# Refining a nanobody against biotin carboxyl carrier protein

Our target is the bacterial biotin carboxyl carrier protein of acetyl-CoA carboxylase.

Target sequence: MGTFYAASAPDAAPFVQVGDHVKKGQTVCLMEAMKMMNEVQAPCDCVIEEILQEDGALVSFGEPLLRYREG

Starting nanobody, numbered sequentially along the chain: EVQLVESGGGVVQPGGSLRLSCAASGSSVSSNEMAWYRQAPGKQRELVALIRSSGSINSADSVKGRFTISRVNAKDTVYLQMNSLRPEDTALYYCYMIDFSDGSISHYWGQGTLVTVSS

Predicted starting complex, target first:
Amino acid sequence: MGTFYAASAPDAAPFVQVGDHVKKGQTVCLMEAMKMMNEVQAPCDCVIEEILQEDGALVSFGEPLLRYREG
Amino acid sequence: EVQLVESGGGVVQPGGSLRLSCAASGSSVSSNEMAWYRQAPGKQRELVALIRSSGSINSADSVKGRFTISRVNAKDTVYLQMNSLRPEDTALYYCYMIDFSDGSISHYWGQGTLVTVSS
Repeated sequence: MGTFYAASAPDAAPFVQVGDHVKKGQTVCLMEAMKMMNEVQAPCDCVIEEILQEDGALVSFGEPLLRYREG
Repeated sequence: EVQLVESGGGVVQPGGSLRLSCAASGSSVSSNEMAWYRQAPGKQRELVALIRSSGSINSADSVKGRFTISRVNAKDTVYLQMNSLRPEDTALYYCYMIDFSDGSISHYWGQGTLVTVSS
């Protein structure tokens, strides 16, 4: 289990929104597991198609966080 | 389905070395973020080292200079080379993946491999 965060802080703007163009290495969300925060970075230049978890949501292993399209 | 299988754990004397392996199936290690975490008895799980999809590496201060994360894409395997082992490195070591396959981002944990450092 881990916790999904869409923004760097509760009152901050989300890292990304649906339709955003992101560059390889750009942070798209945070995952907290066992009190360790990990920045999830885009693996390529891509467009965000869906954000499948809400800020603060508990996420099981294998559950998708975001969907994206290369481009 | 993605699975992570750790191996290489064992009992080693202080000052010794050990290399852990994490074999991935159902996805590759080449385009994904891979990491090692550990959990010692009575402590919370902590990050040991990670290698991002970009190839950037980050390690915990407690293991810098002693542990090295690497990956071999042809084998779909990530390694943790542990040198100058100390009794406080005794822990269950877990492989972790952030999977970027198929236009989705998801995450997976392995079951862990035990490392015991004792004289």

Every structure and outcome here is a model prediction, and experiments could tell a different story.

## Round 1: R52I

We begin with R52I, replacing a charged CDR2 residue with a hydrophobic one. The starting nanobody cannot be placed reliably on the target, so its Arg52 has no contacts we can trust.

The mutant ranks lower. Its placement is just as uncertain, leaving no contacts to explain the drop, and we keep the starting design.

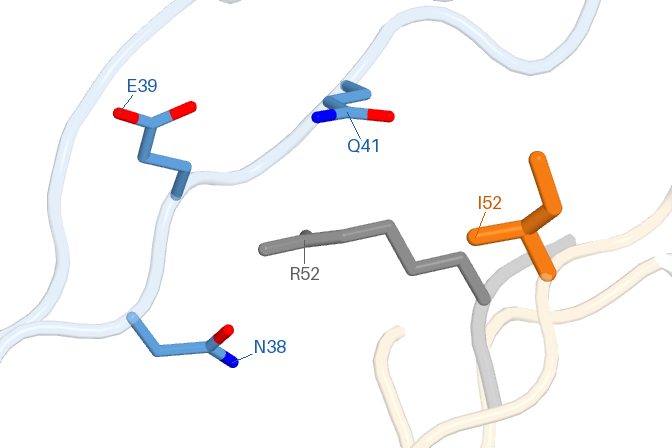
R52I near the target's Asn38, Glu39 and Gln41, with the old side chain gray, the new one orange and target residues blue. Throughout, dashed lines are the polar contacts of just the one model drawn; the text follows the consensus of the predictions, so the two can differ.

## Round 2: S104L/H107L

Now take S104L/H107L, two leucines in CDR3. Neither Ser104 nor His107 has an established partner on the target.

Predicted affinity rises sharply, and this becomes the best design so far. A definite binding mode appears. Leu104 rests against the target's Pro64 and Arg67, while Leu107 nestles among Met31, Phe61 and Leu65 and makes a backbone hydrogen bond to Gly62. Burying nonpolar surface probably anchors the loop, though we cannot divide the credit between the leucines.

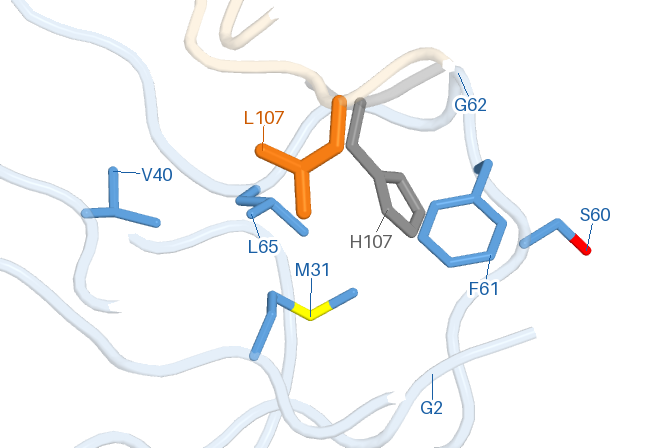
H107L among the target's Met31, Val40, Phe61, Gly62 and Leu65.

## Round 3: Y96W/F100L

Y96W/F100L alters two CDR3 aromatics. Tyr96 lies against the target's Asn38. Phe100 leans on the target's Pro43, and its backbone hydrogen-bonds to Tyr68.

The design ranks much lower and is set aside. Leu100 keeps both interactions, but Trp96 now touches the target's Ala33 and Met34 instead. The binder's Leu107 loses Phe61, and its Trp109 trades Met36 for Met1. The bulkier indole may disturb its neighbours, or leucine may cover the proline less well than a flat ring.

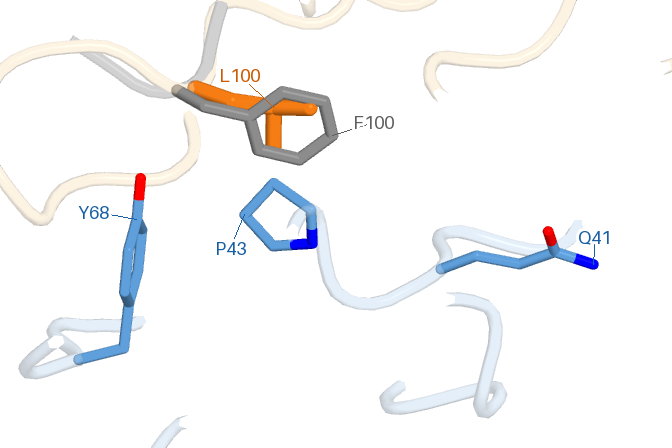
F100L beside the target's Gln41, Pro43 and Tyr68.

## Round 4: G103S/I105L

Next comes G103S/I105L. Gly103 shares a backbone hydrogen bond with the target's Tyr68. Ile105 contacts the target's Val40 and Tyr68 and bonds, backbone to backbone, with Leu65 and Leu66.

Predicted affinity falls steeply, so the round 2 design stays. The model no longer settles on a binding mode. Those hydrogen bonds resemble strand pairing, and β-branched isoleucine favors an extended backbone more than leucine does. That could be the reason, but the serine could also contribute.

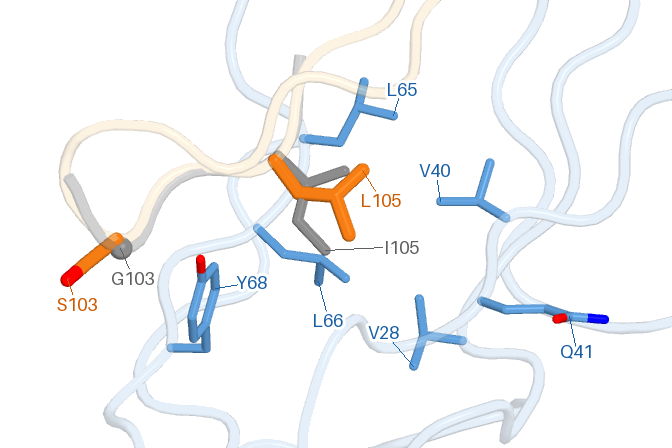
G103S/I105L with the target's Val40, Leu65, Leu66 and Tyr68.

## Round 5: S54R/I98Y

S54R/I98Y enlarges two side chains. Ser54 in CDR2 only grazes the target's Lys24, and Ile98 in CDR3 sits against the target's Val40.

This pair ranks far lower, and we keep neither mutation. Arg54 remains at the fringe. Tyr98 retains Val40 and adds a hydrogen bond to Asn38, and the binder's Tyr108 reaches Phe61. But its Leu107 loses Phe61 and Leu65, and its Trp109 loses Met34. The larger ring may shift the loop, gaining a hydrogen bond at the cost of hydrophobic packing.

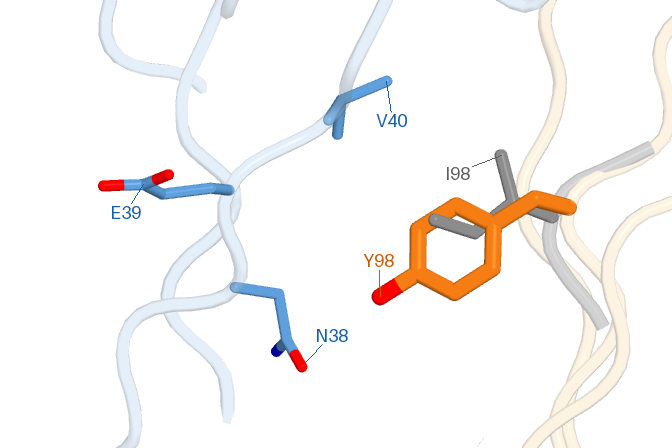
I98Y beside the target's Asn38, Glu39 and Val40.

## Round 6: S53L/G103W/I105L

Consider S53L/G103W/I105L. Ser53 brushes the target's Pro43, Gly103 bonds to the backbone of Tyr68, and Ile105 pairs with Leu65 and Leu66 while touching Val40 and Tyr68.

Predicted affinity falls a long way, and the best design so far is unchanged. Again the nanobody has no dependable position. I105L is shared with round 4, which makes it a suspect, but both rounds also replace Gly103.

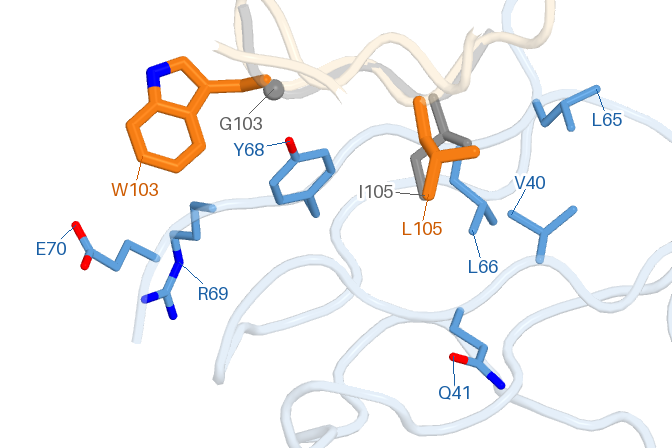
G103W/I105L with the target's Val40, Leu65, Leu66 and Tyr68.

## Round 7: M34V/Y96R/G103D

Here we have M34V/Y96R/G103D. The binder's Met34, in CDR1, makes no lasting contact with the target. Tyr96 touches the target's Asn38, and Gly103 has its backbone bond to Tyr68.

The design ranks higher, and all three mutations carry forward. Val34 stays off the interface, Arg96 hydrogen-bonds to Asn38, and Asp103 preserves the bond to Tyr68. Elsewhere on the binder, Leu107 trades Leu65 for Asn38, Tyr108 gains Phe61, and Tyr37 loses a hydrogen bond to Asn38.

The new arginine bond may help, as might an acidic residue near the target's Arg67, but neither is isolated. We do learn that position 103 need not be glycine, which adds to our suspicion of I105L.

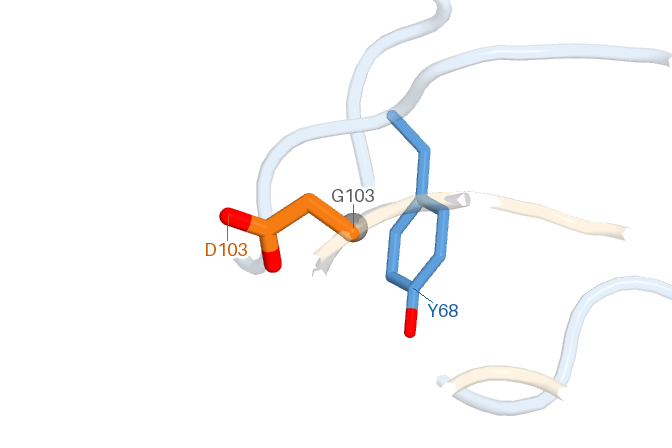
G103D next to the target's Tyr68.

## Round 8: D103P/L107F

D103P/L107F puts rings at two CDR3 positions. Asp103 bonds to the backbone of the target's Tyr68. Leu107 touches the target's Met31, Asn38 and Phe61 and bonds to Gly62.

Predicted affinity falls, so we stay with round 7. Both backbone bonds survive. Pro103 adds contact with Arg67, Phe107 adds Ala33 to its existing partners, and the binder's Trp109 also reaches Ala33. These contacts don't explain the result, and they remind us that touching more residues need not mean fitting better.

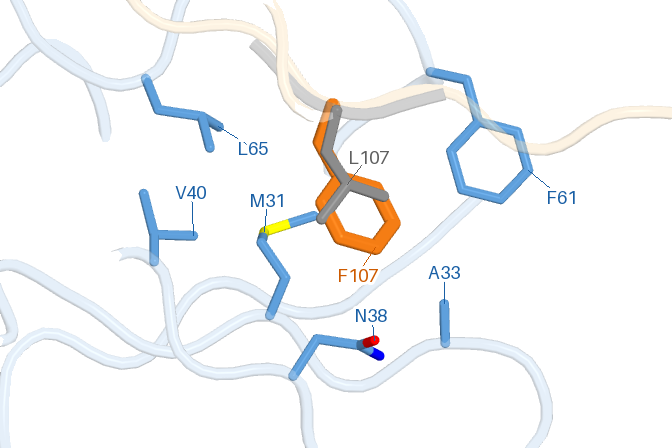
L107F among the target's Met31, Ala33, Asn38 and Phe61.

## Round 9: L107Q

L107Q swaps leucine for a polar residue of similar size. Leu107, remember, lies against the target's Met31, Asn38 and Phe61.

The mutant ranks much lower and is dropped. Gln107 keeps Met31 and the Gly62 backbone bond but loses Asn38 and Phe61. The binder's Tyr37 and Arg96 make new contacts with Asn38, while its Trp109 lets go of Met36. This single mutation shows that the side chain matters, probably because an amide pays to shed water in a largely nonpolar site.

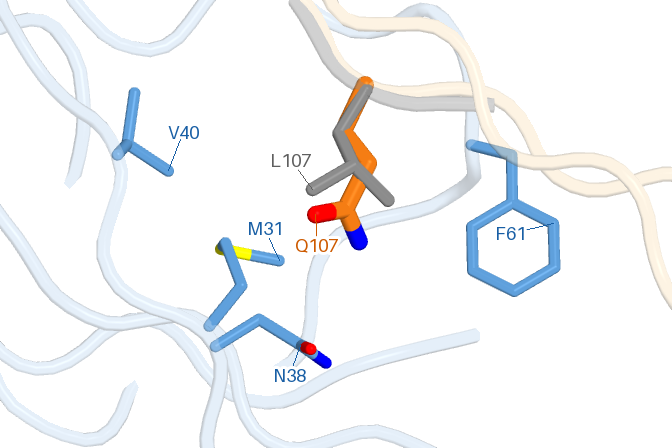
L107Q with the target's Met31, Asn38, Val40 and Phe61.

## Round 10: R52L/F100L/S106G

With R52L/F100L/S106G, three contacting residues change together. Arg52 hydrogen-bonds to the target's Gln41, Phe100 covers Pro43 and bonds through its backbone to Tyr68, and Ser106 lies against Gly62.

There is a large fall in predicted affinity, and round 7 still stands. The model cannot place this variant with any certainty. Leucine cannot reproduce the arginine's hydrogen bond, the aromatic ring is gone, and glycine may loosen the loop. Any of these could contribute.

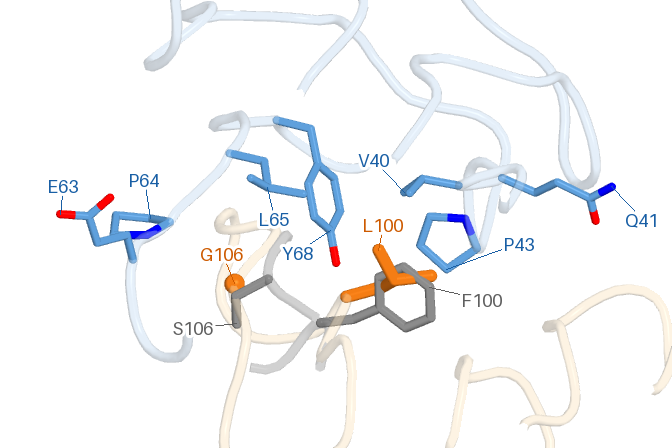
F100L/S106G with the target's Gln41, Pro43, Pro64 and Tyr68.

## Round 11: Y108L

Y108L is a single mutation near the end of CDR3, where Tyr108 touches the target's Phe61 and Gly62.

Predicted affinity rises, giving us a new best design so far. Leu108 keeps Gly62 and gives up Phe61. Contacts alone don't account for the gain. Perhaps a smaller side chain lets the loop settle more comfortably against the target.

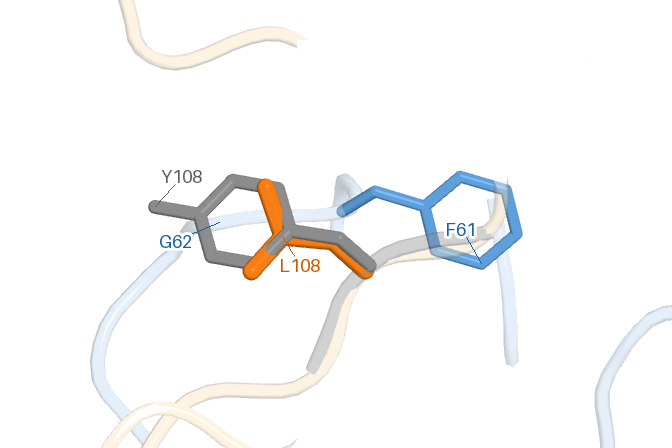
Y108L beside the target's Phe61 and Gly62.

## Round 12: D103N/L104R

D103N/L104R removes a negative charge and adds a positive one. Asp103 has its backbone bond to the target's Tyr68, and Leu104 rests on the target's Pro64 and Arg67.

The variant ranks lower, so we keep the round 11 design. Asn103 holds the bond and also lies against Tyr68. Arg104 keeps Pro64 but loses Arg67. Repulsion from that target arginine is a plausible cause, and both mutations shift the charge in that direction.

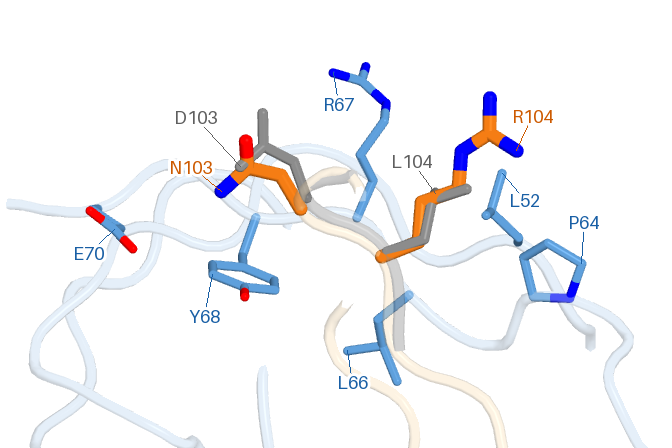
D103N/L104R with the target's Pro64, Arg67, Tyr68 and Glu70.

## Round 13: I57T/L104T/L108Y

Now for I57T/L104T/L108Y. Ile57 in CDR2 has no consistent partner, Leu104 contacts the target's Pro64 and Arg67, and Leu108 contacts Gly62.

Predicted affinity falls markedly, and nothing carries forward. Thr57 stays clear of the target, and Thr104 and Tyr108 keep the leucines' partners. The binder's Arg96 gains a hydrogen bond to Asn38 and its Ile105 gains Val40, but its Trp109 loses both packing and a hydrogen bond with Asn38. Undoing round 11 probably costs something, and threonine may bury less nonpolar surface at 104.

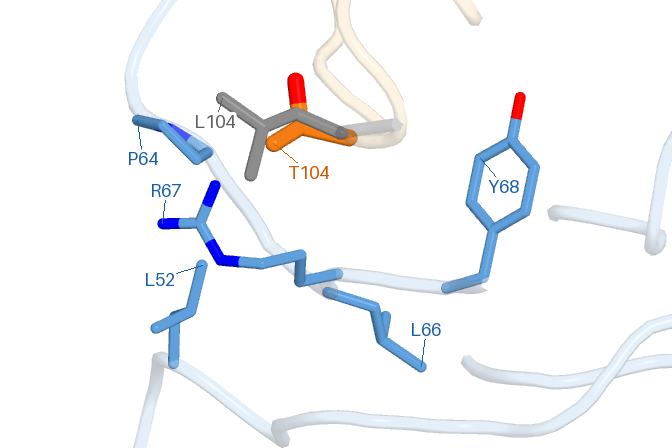
L104T with the target's Leu52, Pro64, Arg67 and Tyr68.

## Round 14: L107K

L107K places a positive charge where Leu107 meets the target's Met31, Asn38 and Phe61, beside the backbone bond to Gly62.

It ranks far below the best design so far, which we retain. No trustworthy binding mode remains. Burying a charge among largely nonpolar neighbours is likely to be costly, in keeping with what we saw for glutamine.

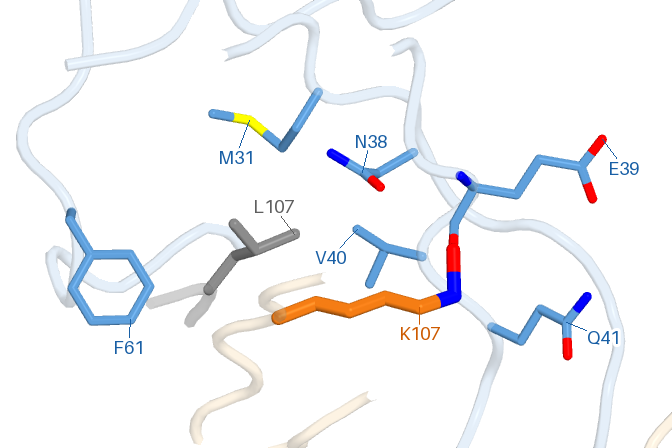
L107K with the target's Met31, Asn38, Val40 and Phe61.

## Round 15: L107P

L107P keeps this position nonpolar but constrains its backbone. The leucine's target partners are still Met31, Asn38, Phe61 and Gly62.

Predicted affinity falls substantially, and leucine stays. Pro107 touches Met31 and Leu65 and retains the Gly62 bond, but misses Asn38 and Phe61. The binder's Ile98 loses Val40, and its Ser106 and Leu108 both lose Gly62. Being nonpolar is apparently not enough: proline probably lacks the reach and bends the surrounding loop.

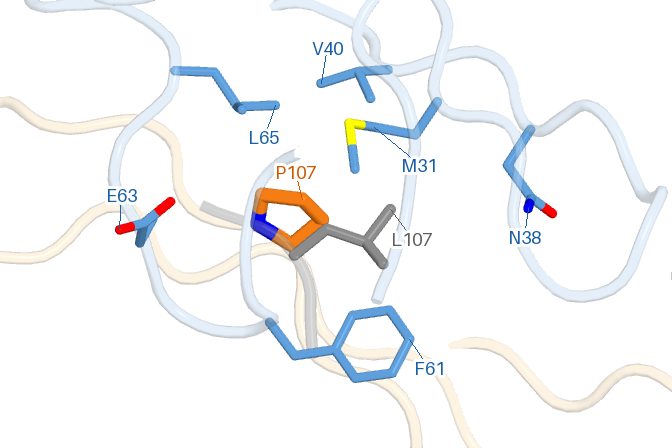
L107P with the target's Met31, Asn38, Phe61 and Leu65.

## Round 16: R96Y/D103G/L107F

R96Y/D103G/L107F restores two starting residues and revisits phenylalanine. In the best design so far, Arg96 only skims the target's Asn38, Asp103 bonds to Tyr68, and Leu107 contacts Met31, Asn38, Phe61 and Gly62.

The design ranks much lower and is not kept. Tyr96 also skims Asn38, and both backbone bonds persist, but Phe107 misses Phe61. The binder's Trp109 loses Met36 and both interactions with Asn38. New contacts from its Ile105 to Leu66, Leu108 to Phe61 and Trp109 to Met1 apparently do not compensate. Phenylalanine may be too bulky here, although we have never seen it without other mutations.

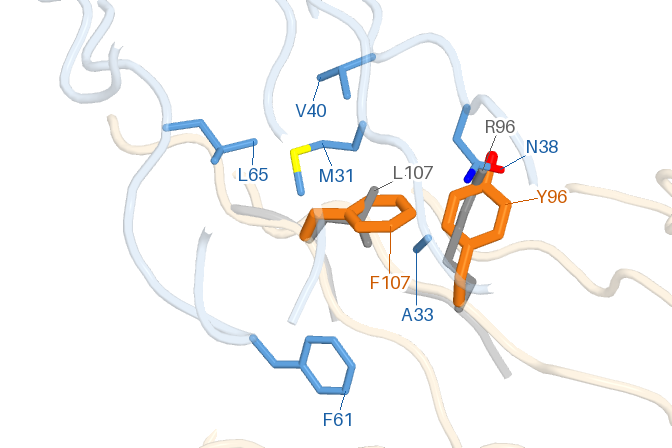
R96Y/L107F with the target's Met31, Ala33, Asn38 and Phe61.

## What this target wants from a binder

The best design overall comes from round 11 and carries M34V/Y96R/G103D/S104L/H107L/Y108L. It ranks far higher than the starting nanobody, and its interface is predicted with confidence.

Final sequence: EVQLVESGGGVVQPGGSLRLSCAASGSSVSSNEVAWYRQAPGKQRELVALIRSSGSINSADSVKGRFTISRVNAKDTVYLQMNSLRPEDTALYYCRMIDFSDDLISLLWGQGTLVTVSS

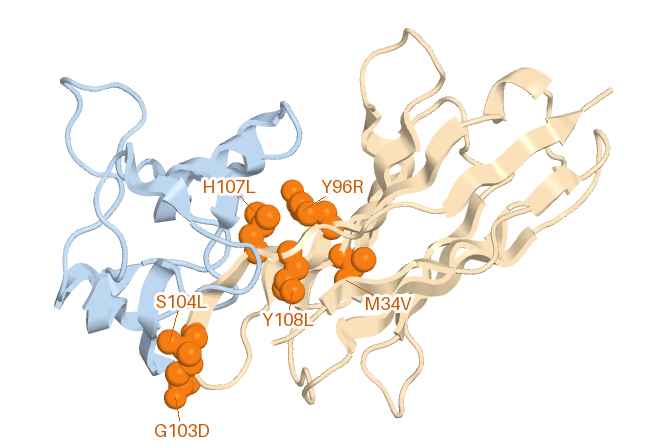
The final complex, with the target pale blue, the binder pale orange and the side chains that differ from the start as orange spheres.

So what do the predictions favor? First, a CDR3 that lays its backbone along the target, with Phe100 and Asp103 bonding to Tyr68, Ile105 to Leu65 and Leu66, and Leu107 to Gly62.

Second, they favor hydrophobic side chains of the appropriate shape. The clearest case is leucine at 107, against the target's Met31, Asn38 and Phe61. Leucine also outranks tyrosine at 108, beside Gly62. On evidence from combined mutations, they favor Leu104 over Pro64 and Arg67, β-branched Ile105 against Tyr68, Phe100 on Pro43 and compact Ile98 on Val40.

Third, the favored design has support around that loop. Its framework residues Tyr37, Arg45, Tyr94 and Trp109 together cover the target's Met34 and Met36. Trp109 also touches Phe61 and hydrogen-bonds to Asn38, and Arg52 hydrogen-bonds to Gln41. Val34, Arg96 and Asp103 are favored as a group, with their separate contributions unknown.

The predictions argue against glutamine, lysine or proline at 107. More tentatively, they disfavor phenylalanine there, leucine at 100 or 105, positive charge near the target's Arg67, and larger aromatics at 96 or 98. Above all, they favor keeping the loop's hydrophobic packing and backbone pairing intact over adding contacts around it.